Target, the ribonuclease VapC from the Rhizobium/Agrobacterium group: MFLDTSAIIEYFLEGPEYERISAALATGSQFFVSPTVVFEATTVLAGKRRIEVDDATKLVLDFLTELNAEILPATRDTALAALDAFSRYGKGRHPARLNFGDCFSYAGAKASGAALLYVGEDFRRTDLA

Starting antibody Fv: VH: QVQLQESGAEVMKPGASVKISCKATGYTFRNYKIEWVKQRPGHGLEWIGEIDTESGSAYYNEKFKGKATFTADTSSNTAYMQLSSLTSEDSAVYYCARQTILESYWGQGTTLTVSS VL: DIELTQSPATLSVTPGDSVSLSCRASQSIRIDLHWYQQKSHESPRLLIKYAIFKESGIPSRFSGSGSGTDFTLSINSVETEDFGMYFCQQSYSRTLTFGGGTKLEIK

Predicted structure:
Amino acid sequence: MFLDTSAIIEYFLEGPEYERISAALATGSQFFVSPTVVFEATTVLAGKRRIEVDDATKLVLDFLTELNAEILPATRDTALAALDAFSRYGKGRHPARLNFGDCFSYAGAKASGAALLYVGEDFRRTDLA
Amino acid sequence: QVQLQESGAEVMKPGASVKISCKATGYTFRNYKIEWVKQRPGHGLEWIGEIDTESGSAYYNEKFKGKATFTADTSSNTAYMQLSSLTSEDSAVYYCARQTILESYWGQGTTLTVSS
Amino acid sequence: DIELTQSPATLSVTPGDSVSLSCRASQSIRIDLHWYQQKSHESPRLLIKYAIFKESGIPSRFSGSGSGTDFTLSINSVETEDFGMYFCQQSYSRTLTFGGGTKLEIK
């Protein structure tokens, strides 16, 4: 299961979809993220809870270690896959309106062959819905 | 469901040794440490230490070195704590726990009474 | 070892009151502070992890705040089921320590 930033933030901040996300984390196996997810989840968490980036970093990395999540490497193929996602579903090009982070989450989910765990509307209009 | 089931209450004489068990179910035992906590009335909670269930490596609070010994048996998914040279100060409730960022699980507690 | 000092030792309140429980660390523990509830004859129950993050299933009336050395557990509109002991615990050092506890009791 590839974890989008939105799923991680939903878990930590107990958003409206918290119970669904929590259940998926408890029952799922083989979790994946990308470096962009790590960066974005950390900076969003630090900002919303007004904690130091170093503290948010430790918290996010410990969370991923607990899930035994694999942080997928960013490669040339990752970049091309993210650009393909942007061409198909990108903001200003498609109703899905995928942004920078979304395109890399899409690429990571495709590269790992994993289902995407997310919150919100963006991915609902893609072939990863 | 994750569950930690401790062995039953014990009544012991001073100078004896006791071994408390903590049987884990509902998860992959070797993937998580087991912690041990002591609680006496009026003294609150004291962390005794932890054991890496995969390697068997233990780390003890200095206060309990020589008193407590941890072992783990991955074939039975059971952690053990042995308390040696019992005194009345060892009379307490003892908990095992598995605590992570995601989840916190505690055994039901084992009451140890040491009386002469 | 890192000492955690909880205050007050006892809070006597009426259901519906709002309360704040204090935990002070002898040195900075950043955000590595956790809050537990323990009712009579029960195991401790994790309420708040890493100072501010509520555990799954914990009612919204519980919240945590603070970082560094000063931490607070707040209960907004205490319910009868909330009476019991409350402990803070730090995980900043390898040797974990607990506070002495605060007893929340009915007035």

The site was mostly helical, with a hydrophobic patch (Tyr11, Phe12, Leu59, Phe63, Leu67) bordered by charged residues (Glu14, Arg49, Asp55, Asp62, Glu66). Antibody residues are marked HC or LC for the heavy or light chain and numbered sequentially along each; unmarked residues are the target's. At the start, HC Thr100, HC Ile101 and HC Leu102 of CDR-H3 lay against the region around Phe63 and Glu66. CDR-L2 covered Phe12, Arg49 and Leu59, while CDR-L1 met Asp55. All structures and binding changes here were computed, not measured.

Under LC Tyr50Glu, predicted affinity for the target went down. The CDR-L2 tyrosine had rested on Leu59, and with glutamate the complex could not be modelled reliably. Losing a ring against a leucine and adding negative charge near Asp62 were both plausible costs. The starting design remained the parent sequence.

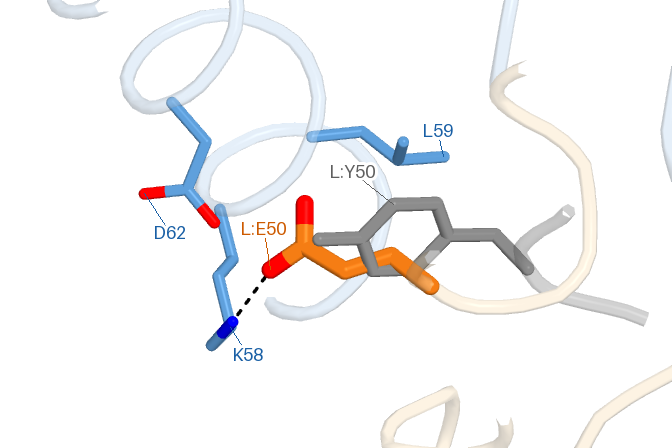
LC Tyr50Glu beside Lys58, Leu59 and Asp62, with the old side chain gray, the new one orange and target residues blue. Here and below, any dashes link polar atoms that lie close in one sampled model; the text follows the consensus of the predictions, so the two can differ.

For HC Gln99Met, the predicted direction of binding was upward. Neither side chain at this CDR-H3 position kept a contact with the target, but the backbones of HC Ile101 and HC Leu102 gained hydrogen bonds to Glu66. Methionine may have helped the loop settle against that helix. This candidate became the parent sequence.

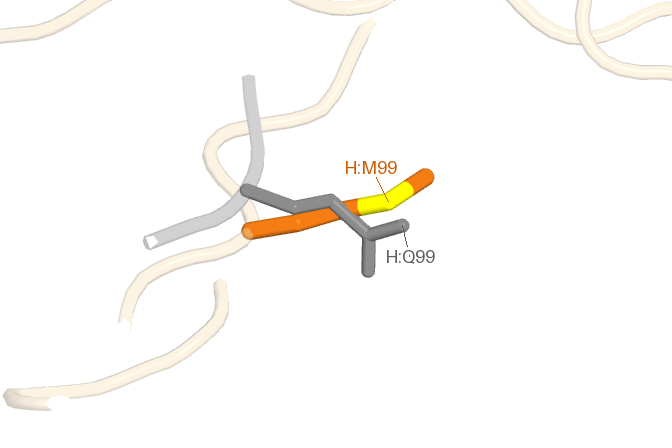
HC Gln99Met, with no target residue near enough to draw.

The computed outcome of HC Thr53Leu/LC Ala51Thr was a large gain in binding. These positions, in CDR-H2 and CDR-L2, had no lasting target contact before or after. Elsewhere, HC Arg30 came to lie against Leu67, and the HC Leu102 backbone lost its hydrogen bond to Tyr11. Those shifts did not readily explain so large a gain, and neither replacement was tested alone. Both were carried forward.

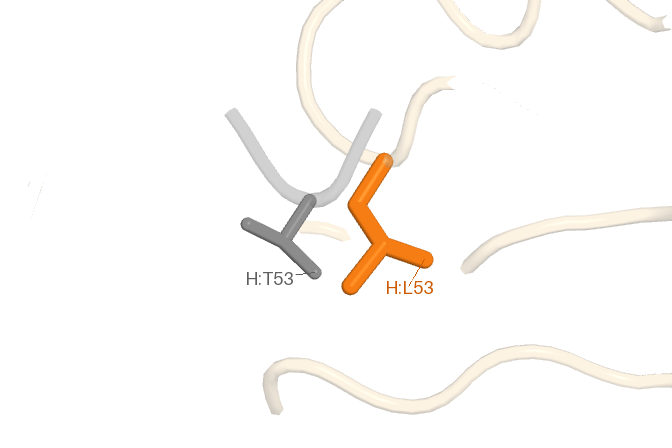
HC Thr53Leu, with no target residue within drawing range.

Modelled with the target, HC Thr100Leu/LC Arg30Leu appeared to be a far weaker binder. HC Thr100 had touched and hydrogen-bonded to Glu66, and LC Arg30 had formed a salt bridge with Asp55. No dependable binding arrangement emerged for the candidate. A leucine side chain offers a carboxylate neither a hydrogen bond nor a countercharge, so either replacement could have been responsible. Both were dropped.

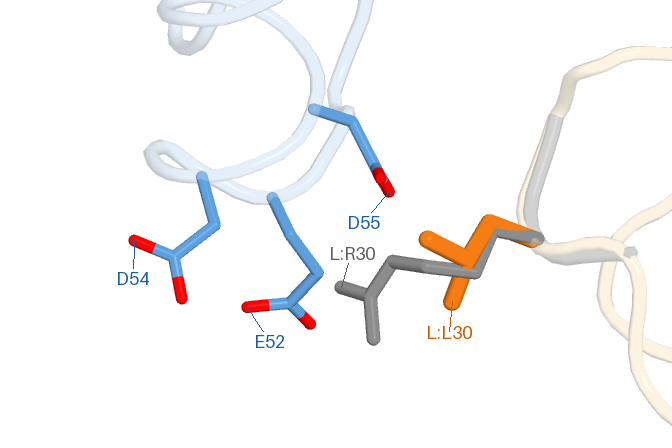
LC Arg30Leu near Glu52, Asp54 and Asp55, overlaid on the parent's pose.

With LC Tyr50Lys, predicted affinity fell steeply. The ring that had covered Leu59 was removed again, and again the antibody's placement was uncertain. Since both charges had now fared poorly here, the likelier common cause was the loss of tyrosine's broad packing surface. The parent sequence stayed as it was.

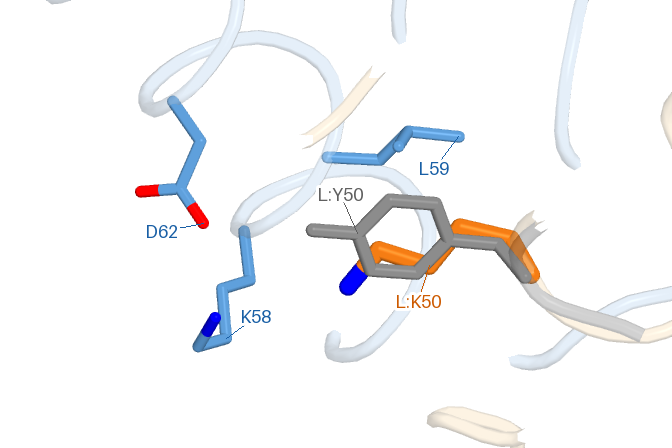
LC Tyr50Lys superimposed on the parent's pose, with Lys58, Leu59 and Asp62.

Computed binding moved upward for HC Phe29Ser/LC Asp32Asn. HC position 29, in CDR-H1, did not engage the target in either form. LC Asp32, in CDR-L1, had only grazed Lys58, and the asparagine held no consistent contact. Removing a negative charge near an acidic surface might have helped, but the contacts gave no clear explanation and the two effects were not separated. The pair joined the parent sequence.

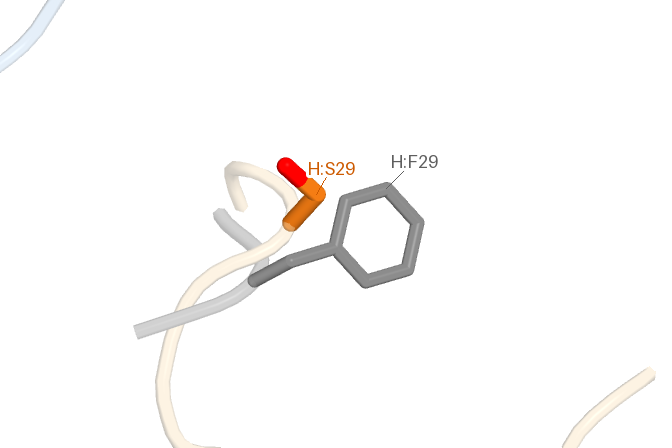
HC Phe29Ser, with no target residue close enough to appear.

The predicted result of LC Ile52Leu/LC Phe53Tyr was a large loss of binding. Yet these CDR-L2 residues kept their partners: Arg49 for LC position 52, and Phe12, Arg49 and Leu59 for LC position 53. The cause was therefore not evident from the contacts. A hydroxyl may have been costly to bury among hydrophobic groups, or leucine's different branching may have fitted less well. Neither was kept.

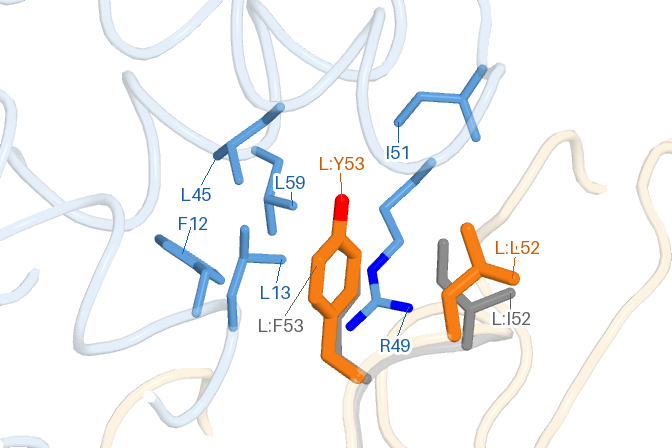
LC Ile52Leu/LC Phe53Tyr among Phe12, Leu13, Leu45, Arg49, Ile51 and Leu59.

The LC Ile52Val candidate looked like a stronger binder in the modelled complex. Isoleucine had simply leaned on Arg49, whereas valine also touched Ile51 and made a backbone hydrogen bond to Arg49. Its neighbour LC Phe53 picked up Leu13 and Ile51. Valine keeps isoleucine's beta branch but is one carbon smaller, which probably let the loop sit closer. It was adopted into the parent sequence.

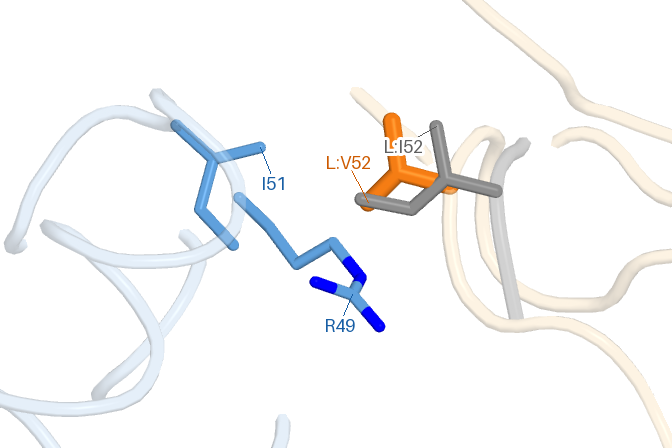
LC Ile52Val next to Arg49 and Ile51.

Under HC Leu102Trp, expected affinity dropped sharply. Leucine had nestled among Tyr11, Phe63, Glu66 and Leu67, with its backbone hydrogen-bonded to Glu66. Tryptophan reached out to Leu25 and Ala26, but left Glu66 and made its backbone bond to Tyr11 instead. HC Thr100 also stopped packing against Glu66, while HC Ile101 took up that contact and lost its own backbone bond to Tyr11. The bulky indole seemed to have displaced the loop, at a cost its extra reach did not repay. Leucine stayed.

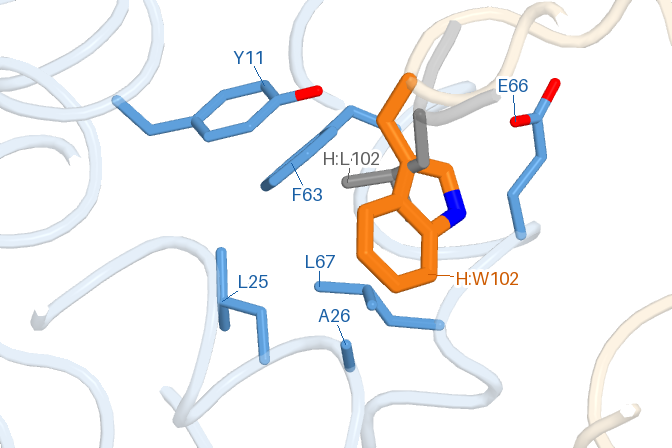
HC Leu102Trp with Tyr11, Leu25, Ala26, Phe63, Glu66 and Leu67.

For LC Glu55Ala, predicted binding showed no real movement either way. Both side chains at this CDR-L2 position only brushed Glu14. Removing one of two neighbouring acids can relieve repulsion, but this pair probably interacted too little to matter. The parent sequence kept its glutamate.

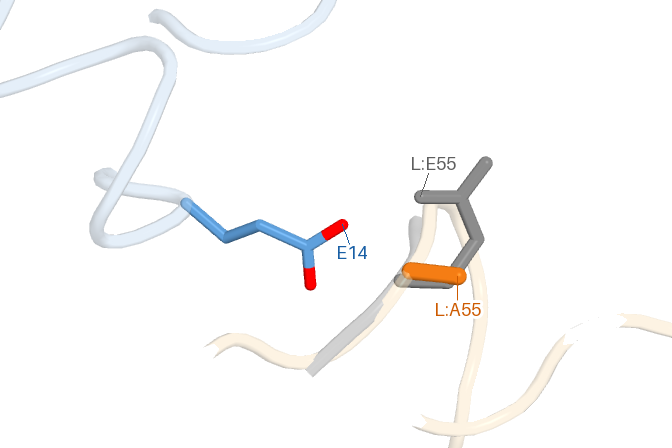
LC Glu55Ala and the target's Glu14.

The outcome of LC Ile31Thr was a predicted loss of binding. In CDR-L1, isoleucine had spanned Ile51 and Asp55, while the smaller, more polar threonine reached only Asp55. LC Arg30 gained a hydrogen bond to the Asp54 backbone, apparently too little to offset the missing hydrophobic contact. The replacement was set aside.

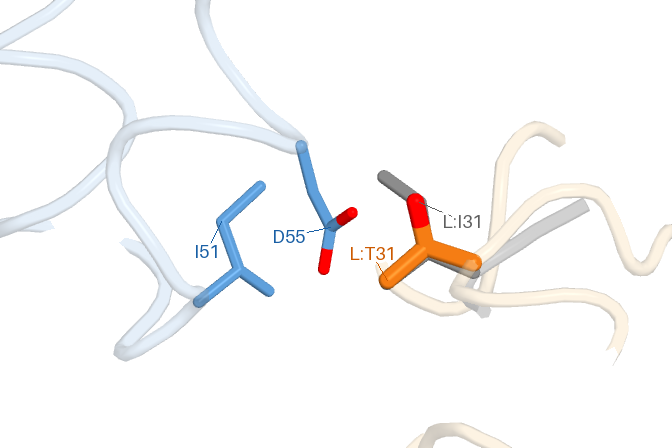
LC Ile31Thr beside Ile51 and Asp55.

As modelled, HC Leu102Asn/LC Phe53Tyr seemed a much weaker binder, and it had no trustworthy position on the target. HC Leu102 had covered Tyr11, Phe63 and Leu67, and LC Phe53 had covered Phe12, Leu13, Ile51 and Leu59. Putting polar groups into both hydrophobic contacts was the probable problem, though their shares could not be told apart. The parent sequence was unchanged.

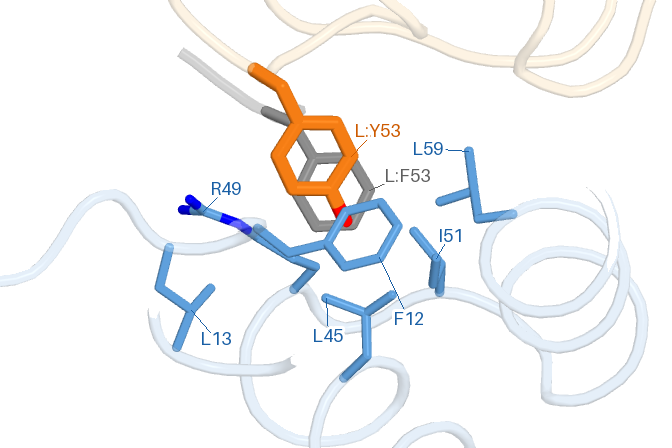
LC Phe53Tyr with Phe12, Leu13, Leu45, Arg49, Ile51 and Leu59.

With LC Phe53Leu, computed affinity went down. Leucine held on to Phe12 and Arg49 but gave up Leu13, Ile51 and Leu59. HC Ile101 also left Leu59, and hydrogen bonds disappeared between LC Lys49 and Tyr11 and between HC Arg30 and the Leu25 backbone. New contacts from HC Tyr27 to Thr27 and from HC Arg30 to Asn68 suggested that the antibody had shifted. Hydrophobic character alone apparently could not replace the ring's size and shape, and phenylalanine was retained.

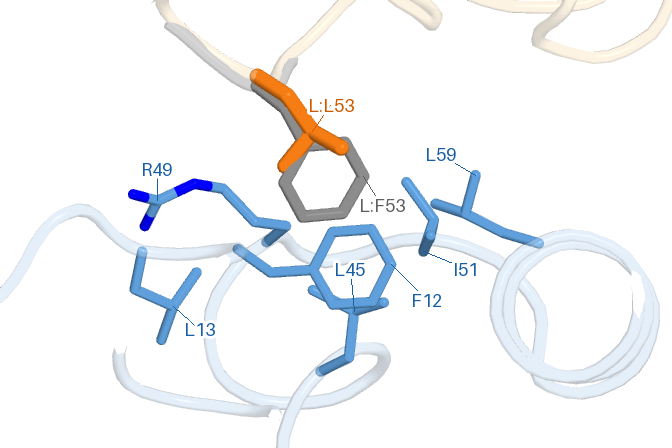
LC Phe53Leu amid Phe12, Leu13, Leu45, Arg49, Ile51 and Leu59.

For HC Leu102Gly/LC Ile31Thr, the predicted direction was steeply downward, and no convincing complex was obtained. Glycine removed the side chain that had lain against Tyr11, Phe63 and Leu67, and may also have loosened CDR-H3. LC Ile31Thr alone had cost less in the same parent sequence, so the glycine probably added to the loss. Neither was carried forward.

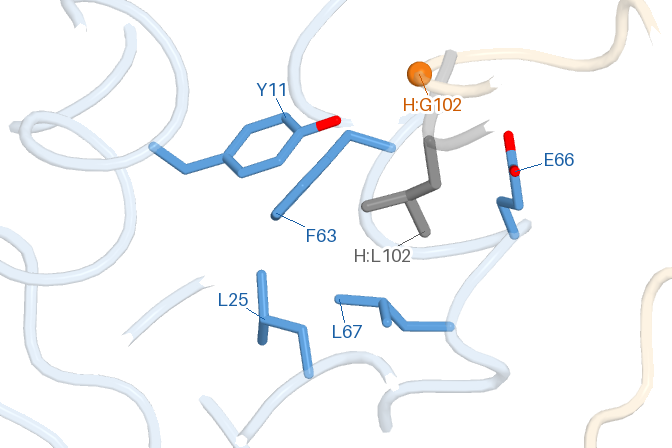
HC Leu102Gly placed on the parent's pose, with Tyr11, Leu25, Phe63, Glu66 and Leu67.

The best design overall combined HC Phe29Ser/Thr53Leu/Gln99Met with LC Asp32Asn/Ala51Thr/Ile52Val, and was predicted to bind far better than the start.

Its sequence: VH: QVQLQESGAEVMKPGASVKISCKATGYTSRNYKIEWVKQRPGHGLEWIGEIDLESGSAYYNEKFKGKATFTADTSSNTAYMQLSSLTSEDSAVYYCARMTILESYWGQGTTLTVSS VL: DIELTQSPATLSVTPGDSVSLSCRASQSIRINLHWYQQKSHESPRLLIKYTVFKESGIPSRFSGSGSGTDFTLSINSVETEDFGMYFCQQSYSRTLTFGGGTKLEIK

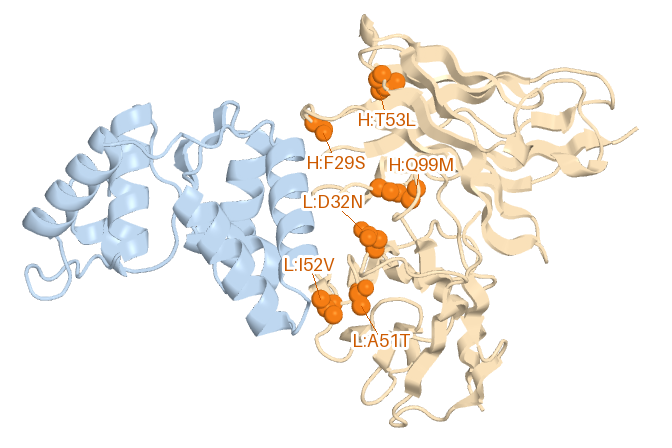
The whole final complex, with the target pale blue, the antibody pale orange and side chains that differ from the start as orange spheres.

The final interface was modelled with confidence, and the predictions favored a closely fitted hydrophobic centre. That meant leucine at HC 102 against Tyr11, Phe63 and Leu67, phenylalanine at LC 53 against Phe12 and its neighbours, tyrosine at LC 50 over Leu59, and isoleucine at LC 31 and the compact valine at LC 52 against Ile51. HC Ile101 also sat in this centre, though it was never varied.

Around the centre, the predictions favored keeping polar partners for the target's acids, namely HC Thr100 for Glu66 and LC Arg30 for Asp55, although these were only tested together. LC Lys54, also left unvaried, paired with Glu14. The predicted gains came from a small trim at LC 52 and from positions with little or no direct contact. The things to avoid were charge at LC 50, much more or less bulk at HC 102, smaller side chains at LC 31 or LC 53 and, on the evidence of paired replacements only, added polarity at HC 102 or LC 53.